The target is DNA polymerase III subunit delta from Rhodobacterales, or possibly one domain of it: MQDILSLLHTLKRPRLLIRAARIGAQDYQRTAHLPRLLGYGALPRTGPALMRLMEIEAELNARREASDAGYSIARHVELLVAMMGEARVLRSAGQT

The starting binder is a nanobody: EVQLLESGGGLVQPGGSLRLSCAASGFPFSDDFMSWVRQAPGKGPEWVSGIDPVMGITYYADSVQGRFTISRDNSKNTLYLQMNSLRAEDTAVYYCARTSTQNFFGPPSEGGYLSRGQGTLVTVSS

The two are predicted to dock like this:
């Protein structure tokens, strides 16, 4: 069975992005951050939220690597912040 | 000005214990992945242990797993290393370090240190 936290342990991104995300994660609030990232509506539970964030983040990272004009550093940091915040919640709830 | 001041080193017999401290100032201590790195005489630096600032997950080199415990106290800006069951091979200068990493989780995959202290000597000898 694939563990979502194990996937995050293999994730590598530029050092400046990782550091910015760690700083932002100190102030992460699901109710403020997730609507901008996942769309307005009912907030998903932590597992599904994290999976969707990882999917969006992977697409954005591919744009960064391709030097796509649509790439936004600010949005990339915001996605990583939310991923760290949701992963923290998931780990605190325990793993199965 | 970034400062990292290690203390708690000394001479100890094999099987003994020591607790190292690292007082940090000049940066937001809670933001960084903090590590202990050691350098034995005549050898290159060896990463020993690290602690993730977001998740609080601790990581250890295989050589110290089960014997050493890293911790941090953000209210005191202090990093600790509890070293138990010390062996002669643990003799080294121990450094507290701020580390930069590409890893979302886990220890640095390469030796990119933002800063480190002057170290504290641990000697394990009969």
């Amino acid at each position: 069975m694939q563990d979502i936290l194990s996937l995050l342990h293999t994730l590598k991104r530029p050092r400046l992005l990782i550091r910015a995300a760690r700083i932002g994660a100190q102030d992460y609030q699901r109710t403020a951050h997730l609507p901008r990232l996942l769309g307005y509506g009912a907030l998903p539970r932590t597992g599904p939220a994290l999976m969707r964030l990882m999917e969006i983040e992977a697409e954005l990272n591919a744009r960064r690597e391709a030097s796509d004009a649509g790439y936004s550093i600010a949005r990339h940091v915001e996605l990583l912040v939310a991923m760290m915040g949701e992963a923290r919640v998931l780990r605190s709830a325990g793993q199965t | 000005e970034v400062q990292l001041l290690e203390s708690g080193g000394g001479l100890v017999q094999p099987g003994g214990s020591l607790r190292l401290s690292c007082a940090a100032s000049g940066f937001p201590f809670s933001d960084d992945f903090m590590s202990w790195v050691r350098q034995a005489p005549g050898k290159g630096p060896e990463w020993v242990s690290g602690i993730d600032p977001v998740m609080g997950i601790t990581y250890y080199a295989d050589s110290v797993q089960g014997r050493f415990t890293i911790s941090r106290d953000n209210s005191k800006n202090t990093l600790y290393l509890q070293m138990n069951s010390l062996r002669a091979e643990d003799t080294a200068v121990y450094y507290c370090a701020r580390t930069s990493t590409q890893n979302f989780f886990g220890p640095p995959s390469e030796g990119g240190y933002l800063s480190r202290g002057q170290g504290t000597l641990v000697t394990v000898s009969s």

The site is mostly helical. A hydrophobic patch of target residues Leu8, Leu11, Ile18, Leu80, Met83, Met84 and Ala87 lies among the basic side chains of Lys12, Arg13, Arg15, Arg19, Arg22, Arg88 and Arg91. Of the nanobody's three binding loops, CDR1 lies near target Ile23 and Gln26, CDR2 faces target Arg88 and Arg91, and CDR3 covers the patch and the adjoining target loop.

All structures and binding effects here are computed predictions, not laboratory measurements. Residues are numbered sequentially along each chain, rather than by an antibody scheme. Every mutation is made in the binder, and the parent is the best design so far.

## Mutant 1

Changing Asp31 to Ser in CDR1 has a positive predicted effect. Both side chains rest against target Ile23, so the contacts give no clear reason for the gain. Possibly a small neutral residue suits this hydrophobic neighbour better than a carboxylate, which prefers to stay in water. Ser31 is carried forward.

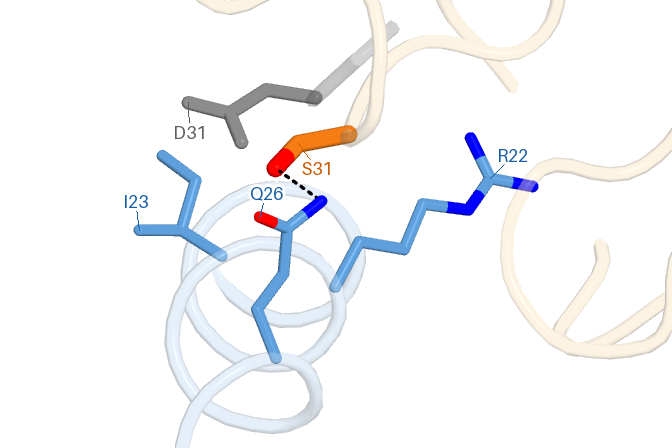
Asp31 to Ser, with the old side chain in gray, the new one in orange, and target Arg22, Ile23 and Gln26 in blue. Only one of the repeated predictions is pictured each time, with dashes for its possible hydrogen bonds; the discussion ignores those that don't recur across predictions.

## Mutant 2

With Met55 to Leu in CDR2, predicted affinity is about unchanged. Leucine lies against target Ala87, Arg88 and Arg91 just as methionine does, and binder Asp32 gains a salt bridge to target Arg19. Either aliphatic side chain seems to suit the alanine and the hydrocarbon stems of the arginines. The parent keeps Met55.

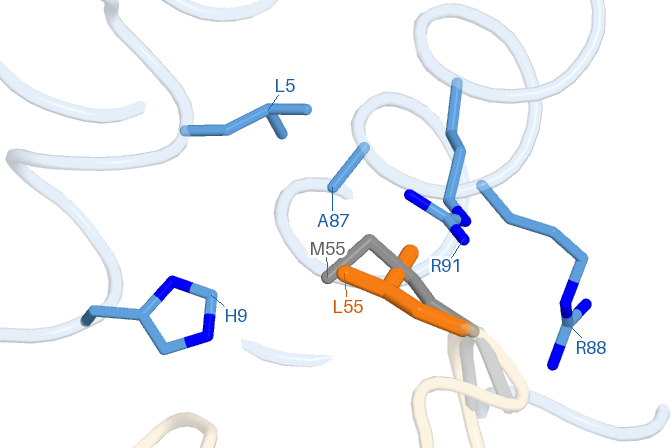
Met55 to Leu, with target Ala87, Arg88 and Arg91.

## Mutant 3

Combining Phe33 to Trp, Arg98 to Thr and Leu114 to Phe gives a much poorer predicted binder. In the parent, Phe33 of CDR1 grazes target Arg22, while Arg98 and Leu114 of CDR3 sit near target Arg19. The mutant cannot be placed reliably on the target. Removing a like charge might be expected to help, but its effect cannot be separated from those of the two enlarged side chains.

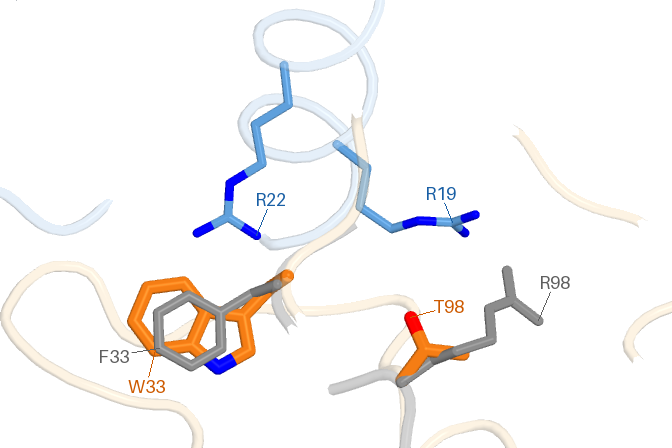
Phe33 to Trp and Arg98 to Thr, laid onto the parent's pose beside target Arg19 and Arg22.

## Mutant 4

Predicted affinity falls sharply on changing Asp32 to Ile. This CDR1 aspartate only brushes target Arg19 in the parent, although the pair forms a salt bridge in the starting design. With isoleucine, the modelled complex is uncertain. An acid probably suits this arginine-lined edge better than a branched hydrocarbon, and it may also help shape the loop.

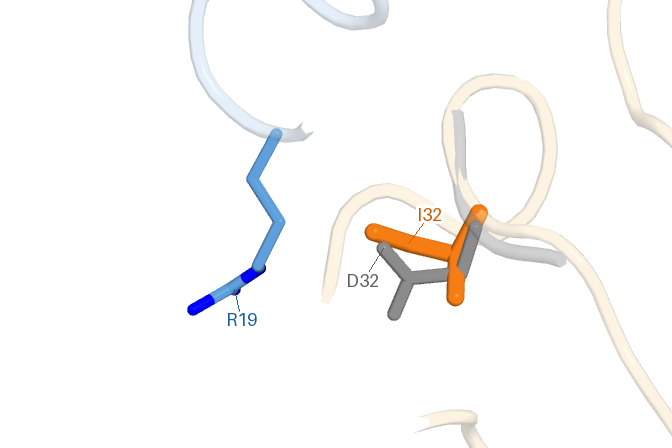
Asp32 to Ile, superimposed on the parent's pose near target Arg19.

## Mutant 5

Ser30 to His, in CDR1, comes out about level in the prediction. Serine hydrogen-bonds to target Gln26 through both backbone and side chain, whereas histidine leans against it. Elsewhere, binder Asp32 gains a salt bridge to target Arg19, and binder Ser109 loses a hydrogen bond to target Lys12. These exchanges appear to balance, and Ser30 stays.

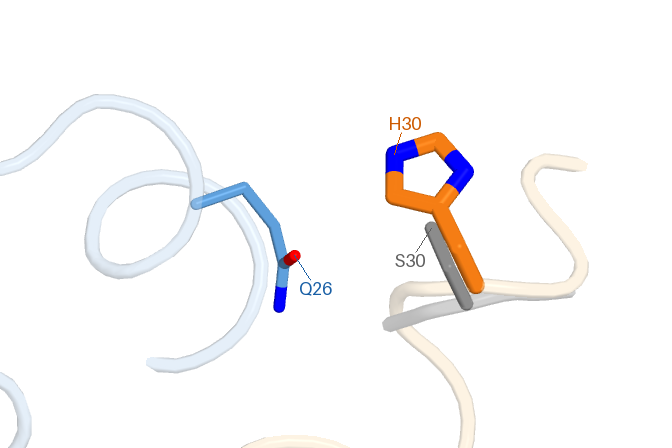
Ser30 to His beside target Gln26.

## Mutant 6

Together, Phe33 to Met, Thr101 to Pro and Phe105 to Gly have a strongly negative predicted effect. The parent's Phe33 and Thr101 touch the target only lightly, but Phe105 in CDR3 presses against target Leu8, His9, Met84 and Ala87. No dependable binding mode emerges for the mutant. Losing that ring is a plausible cause, though proline could also distort CDR3, and none of these mutations is tested alone.

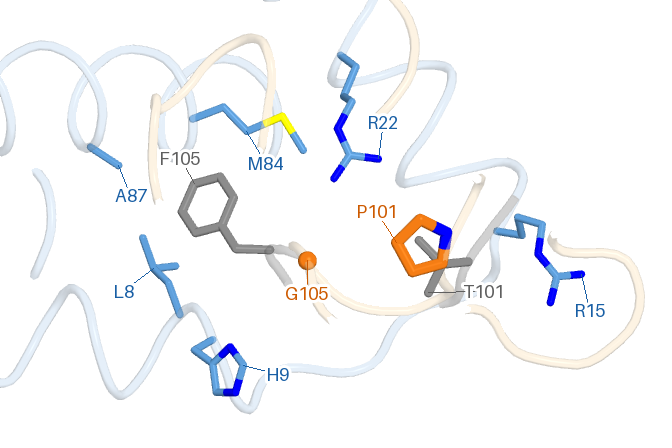
Phe105 to Gly and Thr101 to Pro, with target Leu8, His9, Arg15, Arg22, Met84 and Ala87.

## Mutant 7

Gly106 to His comes out far behind in the prediction. The glycine follows the two phenylalanines of CDR3 and makes only glancing contact with target His9, too little to explain why the mutant's placement becomes uncertain. The loop may need a backbone conformation that favors glycine, or may have no room for a side chain here.

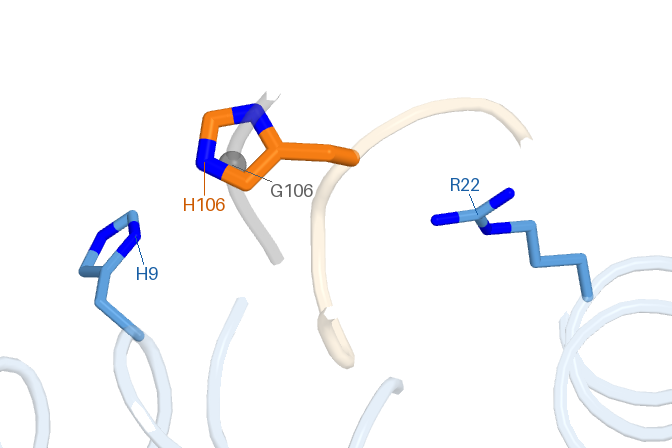
Gly106 to His, with target His9 and Arg22.

## Mutant 8

Changing Phe104 to His makes a far poorer predicted binder. This CDR3 phenylalanine nestles among target Leu8, Leu11, Ile18, Leu80, Met83 and Met84, and its backbone hydrogen-bonds to that of target Leu11. The mutant yields no convincing complex. Histidine is also a flat ring, but it is smaller and polar, and probably finds few hydrogen-bond partners in this pocket.

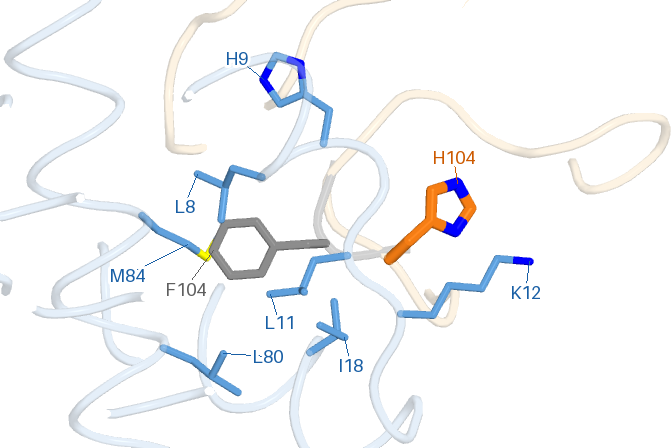
Phe104 to His among target Leu8, Leu11, Ile18, Leu80 and Met84.

## Mutant 9

Predicted affinity rises with Gly112 to Asp in CDR3. Glycine has no consistent contact with the target, whereas aspartate forms a salt bridge with target Arg15. Binder Gln102 also settles against that arginine. The gain likely comes from giving a positive target group a complementary charge from a previously unused position. Asp112 joins Ser31 in the parent.

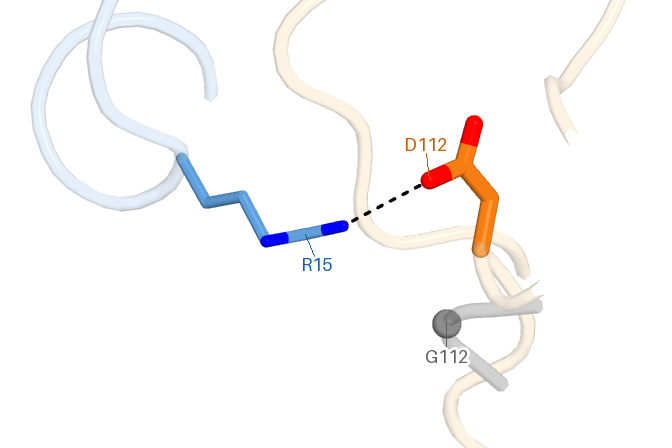
Gly112 to Asp beside target Arg15.

## Mutant 10

The predicted effect of Ser31 to Glu, Met55 to Trp and Ile57 to His is strongly negative. Glu31 keeps the contact with target Ile23 and adds a salt bridge to target Arg19, and His57 adds a hydrogen bond to its neighbour, target Arg91. Trp55 stays on target Arg88 but exchanges target Ala87 and Arg91 for Met84.

Binder Val54 and Phe105 lose their contacts with that methionine, and binder Tyr59 loses its hydrogen bond to target His9, while new contacts form at target Arg22. The bulky tryptophan may displace its neighbours, although its role is not isolated. Added polar contacts do not guarantee a better prediction.

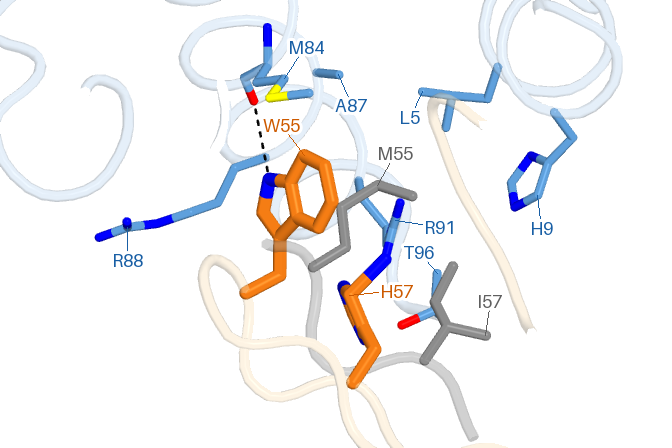
Met55 to Trp and Ile57 to His, with target His9, Met84, Ala87, Arg88 and Arg91.

## Mutant 11

With Phe104 to Ser, predicted affinity falls steeply. A short polar side chain replaces the ring that fills the target's hydrophobic pocket, and the binder no longer has a well-defined position. As with histidine, the result suggests that this pocket needs a large nonpolar occupant.

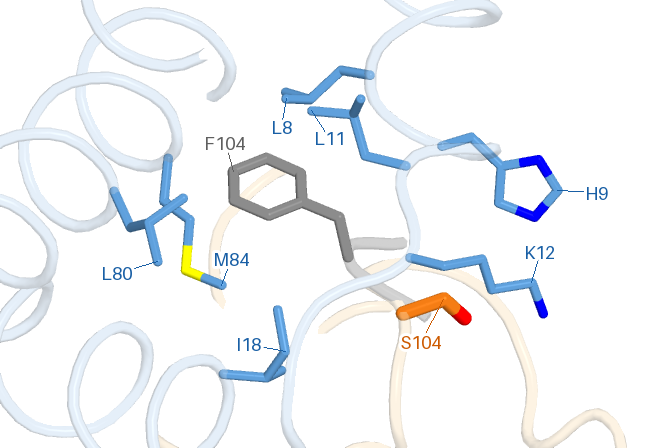
Phe104 to Ser among target Leu8, Leu11, Ile18, Leu80 and Met84.

## Mutant 12

The combination of Ile57 to Thr, Thr99 to Val and Ser100 to Asp comes out ahead in the prediction. In CDR2, Thr57 hydrogen-bonds to target Arg91, where isoleucine offered only packing. In CDR3, Val99 skims target Arg22 as threonine did. Asp100 keeps the backbone hydrogen bond to target Arg15, now lies against that residue, and adds a salt bridge to target Arg19. The new charge pair is an appealing explanation, but the credit belongs to the set, and all three mutations pass into the parent.

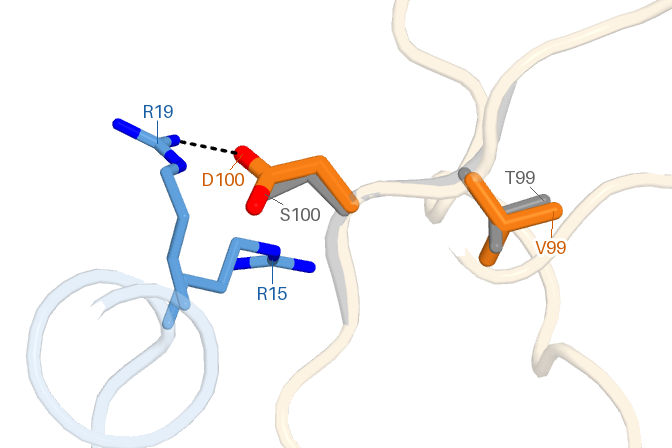
Ser100 to Asp and Thr99 to Val, with target Arg15 and Arg19.

## Mutant 13

Thr101 to Trp has a large negative predicted effect. The CDR3 threonine is just within reach of target Arg15, Ile18 and Arg22, and with tryptophan the complex cannot be modelled with confidence. Light contact need not mean spare room, and the indole ring may be too large for this space.

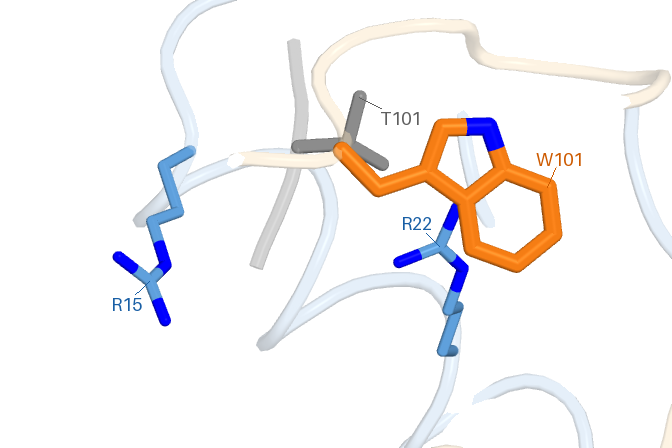
Thr101 to Trp, with target Arg15 and Arg22.

## Mutant 14

Gln102 to Ile, Asn103 to Ser and Ser109 to Ala together give a much poorer predicted binder. In the parent, Gln102 pairs its backbone with that of target Arg13 and lies along target Arg13 and Arg15. Binder Asn103 hydrogen-bonds to target Lys12, which Ser109 just reaches. The mutant's orientation is unresolved, perhaps because CDR3 loses its fit to the target loop, but no single mutation can be blamed.

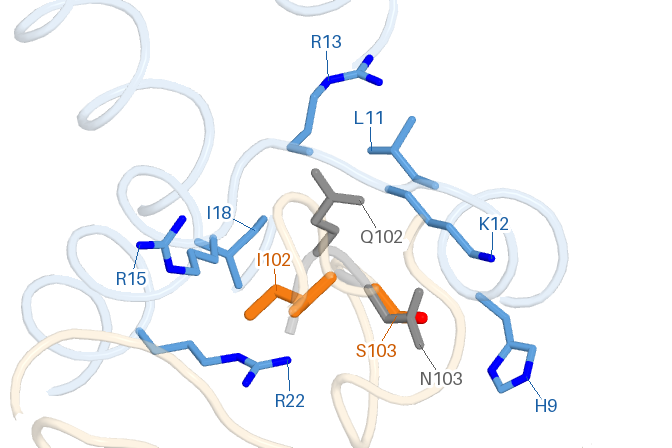
Gln102 to Ile and Asn103 to Ser, with target Lys12, Arg13 and Arg15.

## Mutant 15

On its own, Gln102 to Ala comes out far behind in the prediction, with no reliable placement on the target. Alanine could in principle keep the backbone hydrogen bond to target Arg13. The loss therefore points to the glutamine side chain, whose packing against target Arg13 and Arg15 may hold the backbones together.

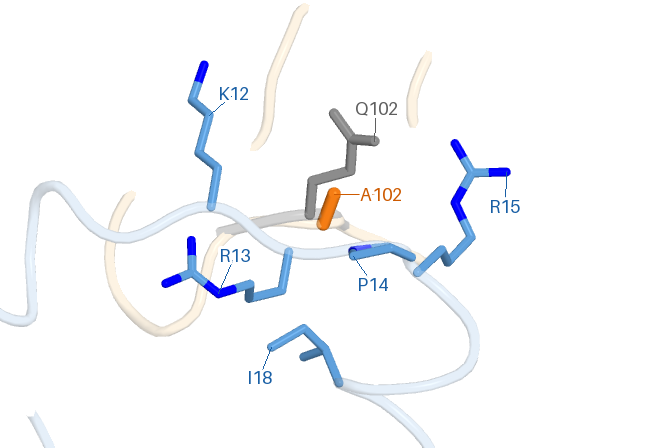
Gln102 to Ala, with target Lys12, Arg13, Pro14 and Arg15.

## Mutant 16

On changing Phe33 to Glu, predicted affinity falls greatly. The ring has only marginal contact with target Arg22, and although an acid might pair with that arginine, no trustworthy complex results. The contacts do not explain this. Phe33 may support the binder's own loops, which would also fit the poor predictions for the combinations containing Trp33 or Met33.

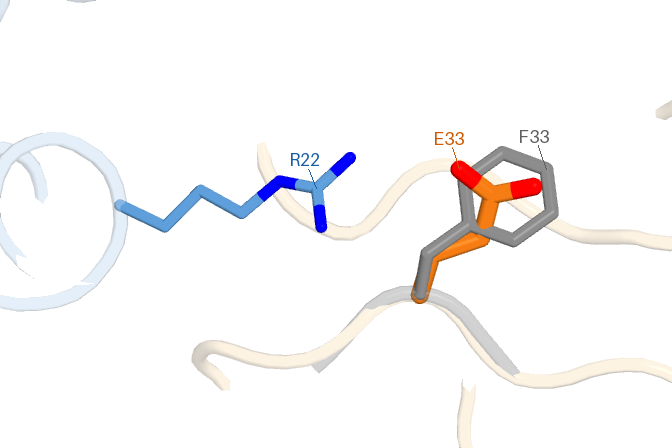
Phe33 to Glu, overlaid on the parent's pose near target Arg22.

## Mutant 17

For Gln102 to Asp, Phe104 to Tyr and Ser109 to Glu, the predicted effect is strongly negative. The acids replace residues next to target Lys12, Arg13 and Arg15, yet the binding mode becomes uncertain. Losing the glutamine's packing or burying a hydroxyl in the hydrophobic pocket could each outweigh any charge attraction, and this mutant cannot distinguish between them.

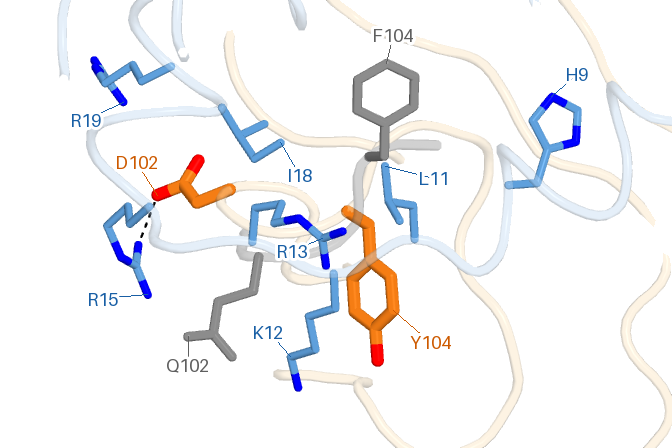
Phe104 to Tyr and Gln102 to Asp, with target Leu11, Lys12, Arg13, Arg15 and Ile18.

## Mutant 18

Val99 to Tyr yields a far poorer predicted binder. Valine lightly touches target Arg22, while tyrosine makes no lasting target contact. Elsewhere, packing is lost between binder Tyr59 and target His9, and between binder Phe105 and target Met84. The larger ring probably acts indirectly, by shifting CDR3. Val99 stays.

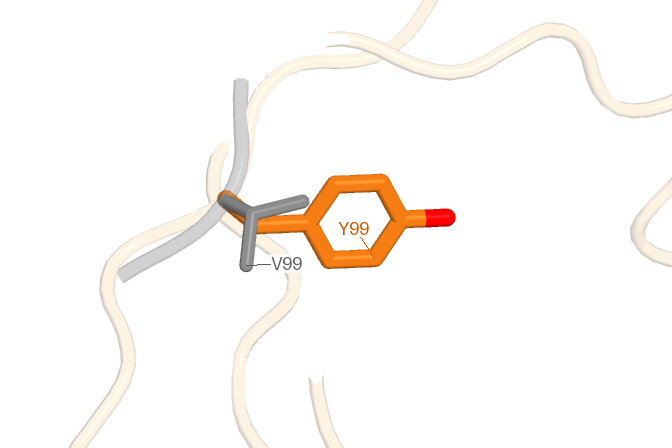
Val99 to Tyr, with no target residue close enough to be drawn.

## What the target wants from a binder

The best design is mutant 12, a far better predicted binder than the starting nanobody. It carries Asp31 to Ser, Ile57 to Thr, Thr99 to Val, Ser100 to Asp and Gly112 to Asp.

Its sequence is: EVQLLESGGGLVQPGGSLRLSCAASGFPFSSDFMSWVRQAPGKGPEWVSGIDPVMGTTYYADSVQGRFTISRDNSKNTLYLQMNSLRAEDTAVYYCARVDTQNFFGPPSEGDYLSRGQGTLVTVSS

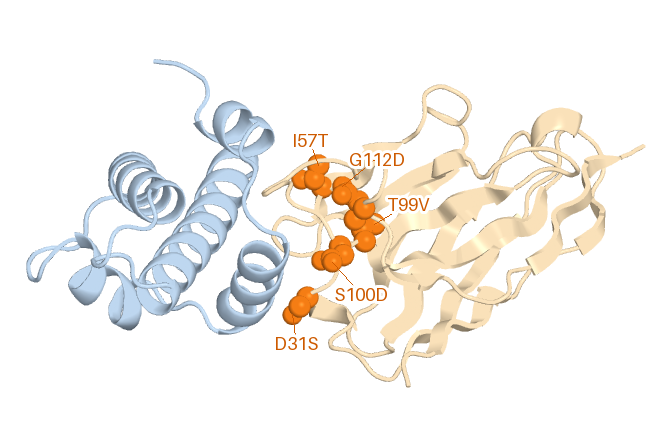
The final complex, with the target in pale blue, the binder in pale orange, and side chains that differ from the start as orange spheres.

The predictions favor a hydrophobic centre, with binder Phe104 and Phe105 on the target's leucine and methionine patch and binder Gln102 along the adjoining loop. Around that centre they favor well-placed acids: Asp112 facing target Arg15 and, as part of a combination, Asp100 facing target Arg19. Polar contacts from binder Thr57, Tyr59 and Asn103 complete the rim, and serine is preferred to aspartate at binder position 31. There is some latitude at binder position 30, which accepts serine or histidine, and at 55, which accepts methionine or leucine.

The predictions disfavor polar replacements for binder Phe104, shortening Gln102, and bulky rings at positions 99, 101 and 106. They also favor keeping binder Asp32 and Phe33, despite their slight target contacts. On this arginine-rich surface, added negative charge is favored where it reaches a partner while leaving the packing and loop shape intact.